User: The target is a nucleotidyltransferase domain-containing protein from an unclassified Treponema.

Target sequence: MDTPSLDPVIATLLAELRASLGPAIREVWLFGSRARGDAQDGSDYDLLVVANGEVSDLKRKVQDAEWACMELHNALVSSIVYTEAQWDERKQTPFGWNIQREGKLVA

Starting minibinder: NPGSKVILSFLYLKLSDGNRVRITALIYGASEELRRRIERRVREVEKELNFYGRLLTFEDWRDFVHKKAEVLALMLIRHLGVERVEYTVENLN

A model of the two together, with the target as the first chain:
């Protein structure tokens, strides 16, 4: 898959996130082995979801989207969830730098 | 339980703040035929945990570590026919 947004797992995840969060979604990044291009068969998807809202509610909705990927594709998604304020802070950390350098913005 | 096998596995993580974490996994119902594949998946997750764990602060690590342990358990059950995985996360500091 040359473009992450064409990956059926990512398409399912984004569709579920849009259905549950709508305009609250700010950014979604793919990172880890699938962003680097060195993933093996069966490797999970590492996602960072940035959205407006209360963190526990956001995490619940993202977990539902991960579950949809499991049910529809037998695919494993591991997401980190930040509010916009959290991401603004984390952009200036080694983790944030790595995401911005190696990650793929998919929404 | 006839045919049940247990694999004990340890995954070690060192966080950017110096905290050290051990994940202990008990993998039940693993077939000997799939042992190498199970061990490979464990090593893959350990590699990612160690790489990203070094980048994370203590504030972020709990969710990430638990999430990856959960994903490893599901991977073994759903993809490799494991019956059950139990894990614990222990701070070694």

Expert: The structures and changes in binding discussed here are all computational predictions, not measurements.

User: In a binder loop, L56 rests against the target's F95. What does L56M do?

Expert: It ranks higher and becomes the incumbent. M56 keeps that contact, and the binder's R40 gains a hydrogen bond to the target's Q40. Flexible methionine may fit the aromatic ring a little differently, but the contacts don't establish why it helps.

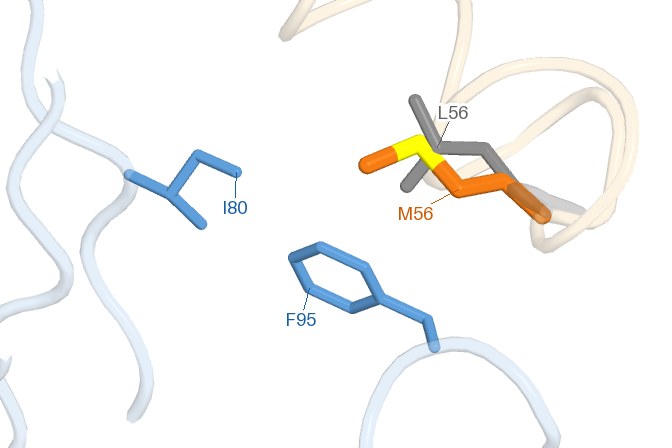
L56M near target residues I80 and F95, with the old side chain gray, the new one orange and the target's residues blue. Only one of the repeated predictions is pictured each time, with dashes for its possible hydrogen bonds; a bond that most other predictions lack is treated as absent in the text.

User: K68, in the binder's second helix, forms salt bridges with the target's D44 and D46. How about K68Y?

Expert: That ranks far lower. Tyrosine hydrogen-bonds to the target's D46 and lies against D46 and S78, but both salt bridges vanish. A neutral ring is probably a poor substitute for a positive charge beside two carboxylates.

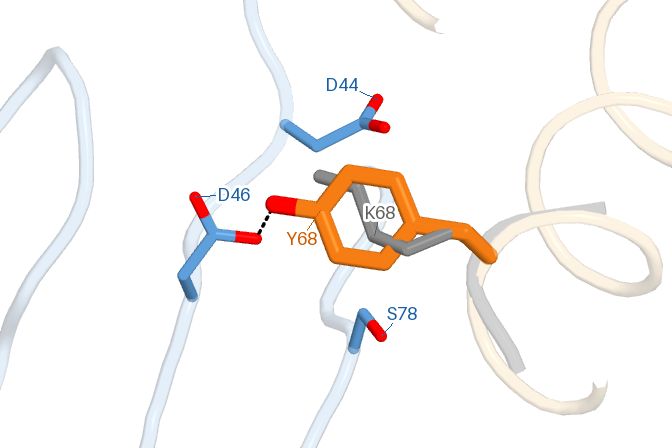
K68Y with the target's D44, D46 and S78.

User: T24, in the binder's second strand, has no lasting contact with the target. What about T24S?

Expert: The ranking is about the same, so the incumbent stays. Serine is also out of contact, which likely explains the tolerance, although a few interactions shift elsewhere.

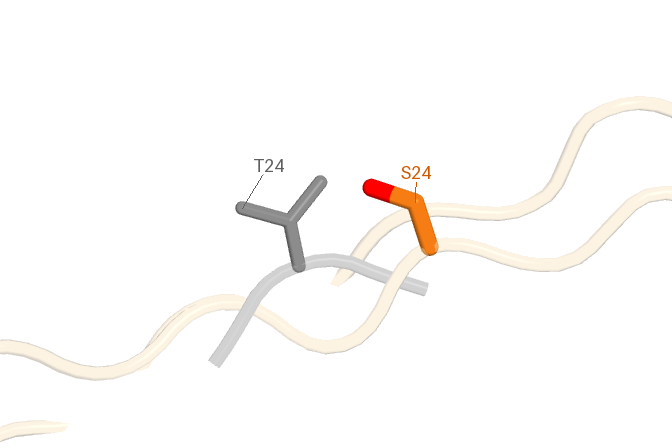
T24S, with no target residue near enough to draw.

User: E48, in the binder's first helix, makes a salt bridge to the target's R36. And E48I?

Expert: It ranks about level and isn't kept. Isoleucine loses the bridge and only grazes the target's D46. Glutamate's attraction to arginine may have been offset by repulsion from that nearby aspartate.

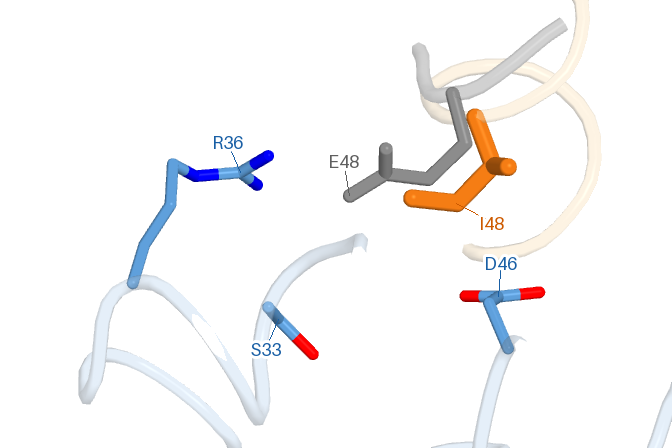
E48I beside the target's S33, R36 and D46.

User: How does L55H/M56S/K68R fare? The binder's L55 sits against the target's P94, F95 and N98, with a backbone hydrogen bond to F95. M56 also meets F95, and K68 pairs with the two aspartates.

Expert: It ranks far lower, with no reliable binding arrangement predicted. Making two hydrophobic residues polar could undermine the packing around the target's F95, but the three mutations can't be judged separately.

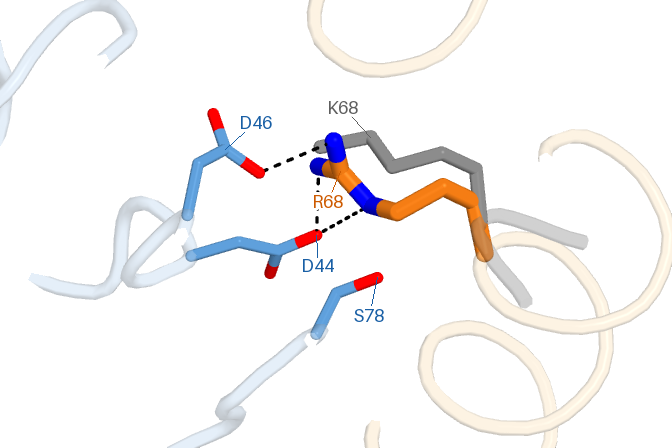
K68R with the target's D44, D46 and S78.

User: The binder's Y52 nestles against the target's F31, G32 and F95, hydrogen-bonding to R36 and the G32 backbone. What happens with Y52W?

Expert: The variant ranks far lower. Tryptophan touches the target's F31, F95 and N98 but loses both hydrogen bonds, and the binder's E48 loses its salt bridge. The site seems to suit tyrosine's smaller ring and hydroxyl.

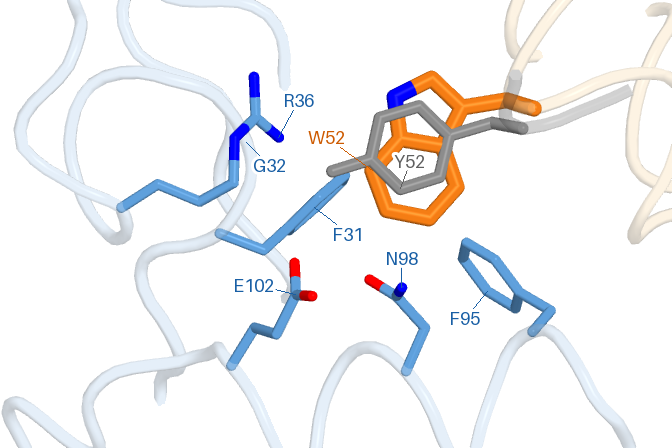
Y52W amid the target's F31, G32, R36, F95, N98 and E102.

User: What about F51W/Y52W/K68Y? The binder's F51 just brushes the target's N98, while Y52 and K68 hold the aromatic and acidic sites.

Expert: This ranks far lower, and its placement is too uncertain to read contacts from. Y52W and K68Y each did badly alone, so they probably suffice to explain it, leaving F51W's effect unknown.

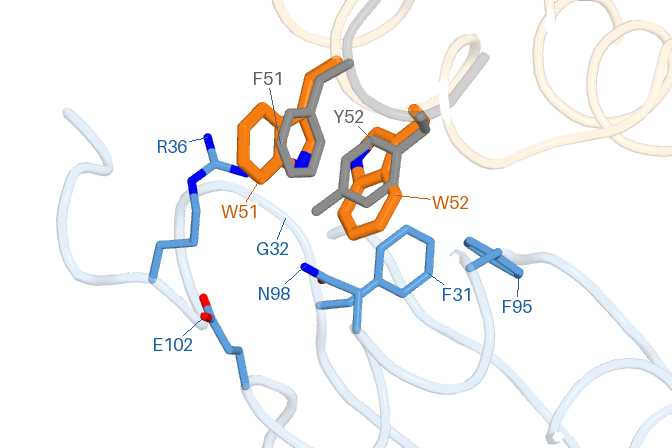
Y52W and F51W near the target's F31, G32, R36, F95, N98 and E102.

User: The binder's E48, D60 and K68 form salt bridges with the target's R36, R90 and aspartate pair, respectively. How does E48A/D60E/K68R compare?

Expert: It ranks lower. A48 is out of contact, while E60 and R68 preserve their bridges. Since E48I was tolerated, the altered geometry at 60 or 68 may be responsible, though neither is isolated.

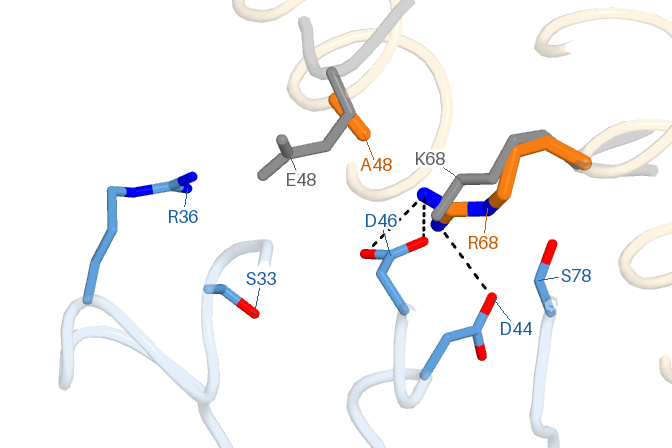
K68R and E48A with the target's S33, R36, D44, D46 and S78.

User: And D60N/V71I? In the binder's second helix, D60 pairs with the target's R90, and V71 lies against the target's D44, L76 and S78.

Expert: The pair ranks lower. N60 trades the salt bridge for a hydrogen bond, and I71 keeps valine's partners. Lost charge or added bulk could each be the cost.

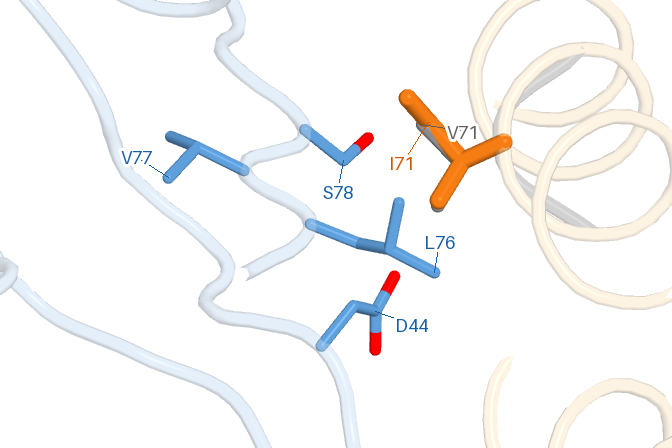
V71I against the target's D44, L76, V77 and S78.

User: The binder's F51 skims the target's N98, and its loop residue T57 makes no consistent contact. What does F51Y/T57I give?

Expert: It ranks higher and is the new incumbent. Y51 hydrogen-bonds to the target's N98 and E102, I57 leans on R90, and the binder's D60 engages the target's Y82. These additions plausibly help, but the credit can't be divided.

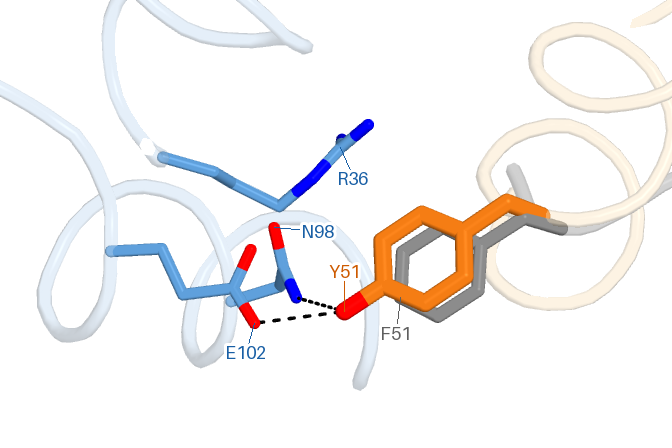
F51Y near the target's R36, N98 and E102.

User: How about L55D/D60E? The binder's L55 covers the target's P94, F95 and N98, while D60 engages Y82 and R90.

Expert: That ranks lower. D55 still touches the target's P94 and F95 but loses N98 and the backbone hydrogen bond. E60 holds R90 but releases Y82. A charge on a hydrophobic patch and an overlong acid are both plausible causes.

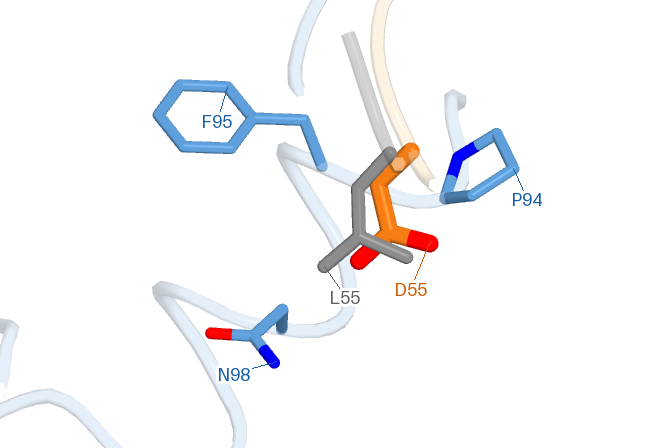
L55D beside the target's P94, F95 and N98.

User: The binder's Y51 hydrogen-bonds to the target's N98 and E102, and M75 contacts the target's L76. What comes of Y51F/M75P?

Expert: It ranks far lower, and no dependable complex emerges. Earlier designs docked with F51, so suspicion falls on proline, which lacks a backbone NH and may disrupt the second helix.

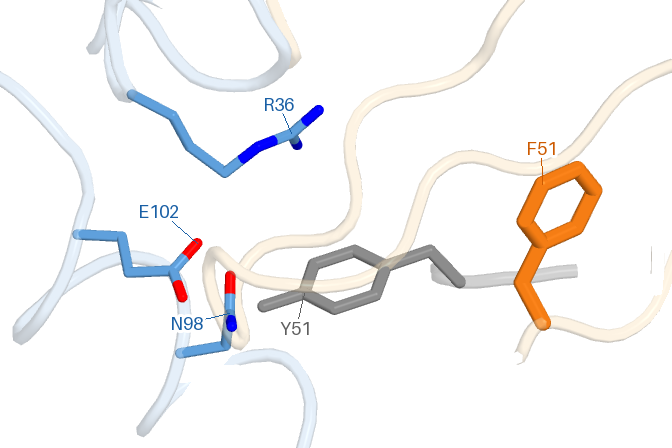
Y51F near the target's R36, N98 and E102, with the variant laid onto the earlier design's pose.

User: And Y51D/M56K/V71L? These replace the binder's contacts with the target's N98 and E102, with F95, and with D44, L76 and S78.

Expert: The variant ranks far lower. D51 loses contact, K56 leaves the target's F95 and only grazes P94, and L71 keeps the same partners. The binder's Y52 also loses the target's F95 and R36. Charges around the aromatic patch may unsettle it, though V71L could contribute.

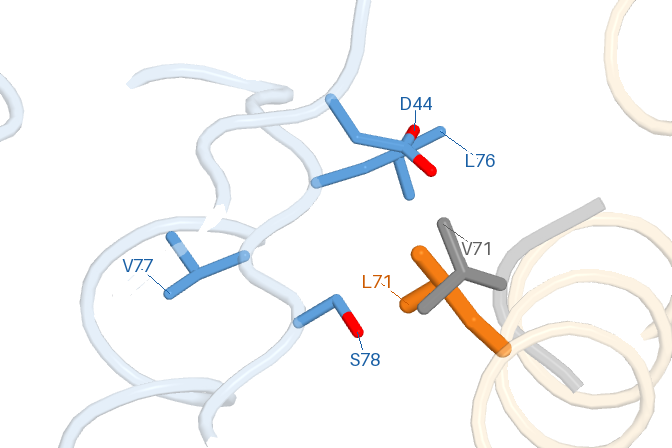
V71L with the target's D44, L76, V77 and S78.

User: What does V71A do, where the binder's valine meets the target's D44, L76 and S78?

Expert: The ranking hardly moves, and valine stays. Alanine touches all three only lightly, suggesting that close packing here isn't essential.

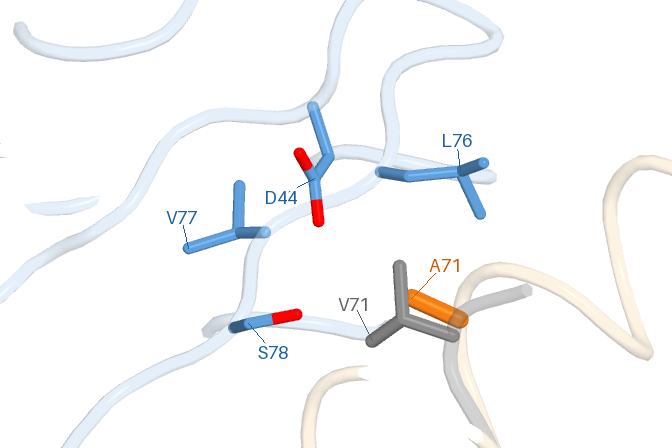
V71A facing the target's D44, L76, V77 and S78.

User: L11 and L13, in the binder's first strand, make no steady target contact, while Y51 bonds to the target's N98 and E102. How does L11S/L13R/Y51F rank?

Expert: Higher, and it becomes the incumbent. S11 and R13 remain out of contact, and F51 merely brushes the target's N98. The binder's E48 and Y52 both lose the target's R36, while its F64 regains the target's F31. The contacts don't explain the gain, but Y51's hydrogen bonds appear dispensable here.

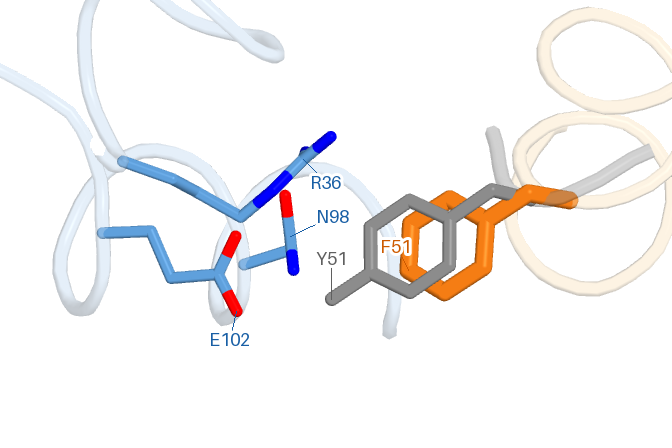
Y51F beside the target's R36, N98 and E102.

User: The binder's M56 rests on the target's F95, and I57 now only skims R90. What about M56L/I57V?

Expert: It ranks about the same, so the incumbent stands. L56 contacts the target's I80 and F95, and V57 meets R90. Similar hydrophobic residues seem to serve equally well in this combination.

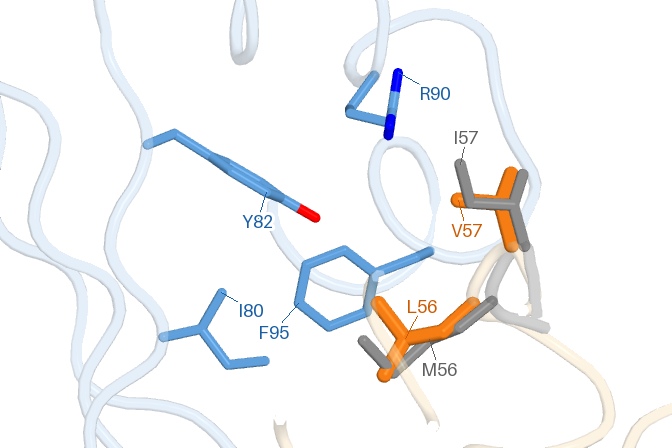
M56L and I57V with the target's I80, Y82, R90 and F95.

User: And I57T, where the binder's isoleucine lightly touches the target's R90?

Expert: The ranking is essentially unchanged, and isoleucine is retained. Threonine has no lasting contact, so that light touch probably adds little in this design.

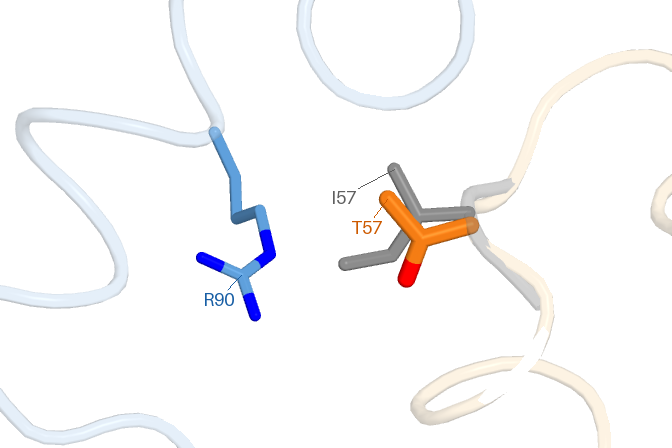
I57T near the target's R90.

User: Which design is best overall?

Expert: The incumbent, which carries L11S/L13R/L56M/T57I, with position 51 back to phenylalanine. It ranks far higher than the start and has a confidently predicted interface.

Final sequence: NPGSKVILSFSYRKLSDGNRVRITALIYGASEELRRRIERRVREVEKELNFYGRLMIFEDWRDFVHKKAEVLALMLIRHLGVERVEYTVENLN

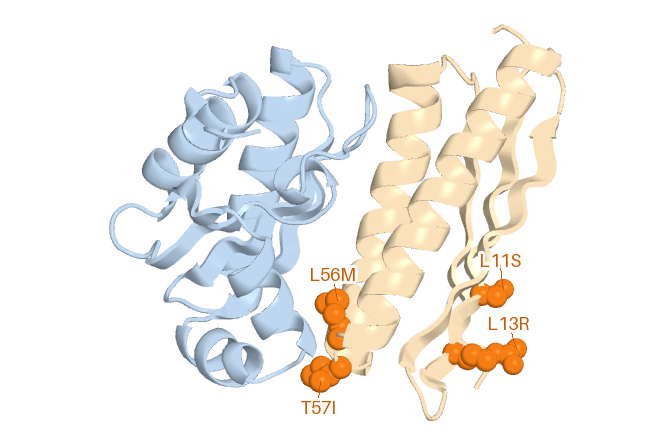
The whole final complex, with the target pale blue, the binder pale orange and side chains that differ from the start as orange spheres.

User: What does this target want from a binder?

Expert: The predictions favor covering the target's F31, P94 and F95 with tyrosine at binder position 52, leucine at 55 and methionine or leucine at 56. They also favor lysine at 68 for the target's D44 and D46, and aspartate at 60 for its Y82 and R90, although 55 and 60 were only changed in combinations.

A small hydrophobic residue suits 71. The binder's F64, L74 and M75 add packing, and its D63, K67 and R78 pair with the target's K59, E66 and E71, but none of these was tested alone. Binder positions 24, 48 and 57 look tolerant.

The predictions argue most directly against tryptophan at 52 and tyrosine at 68. Combined variants also caution against polar or charged residues at 55 and 56, extra bulk at 71, and proline in the second helix.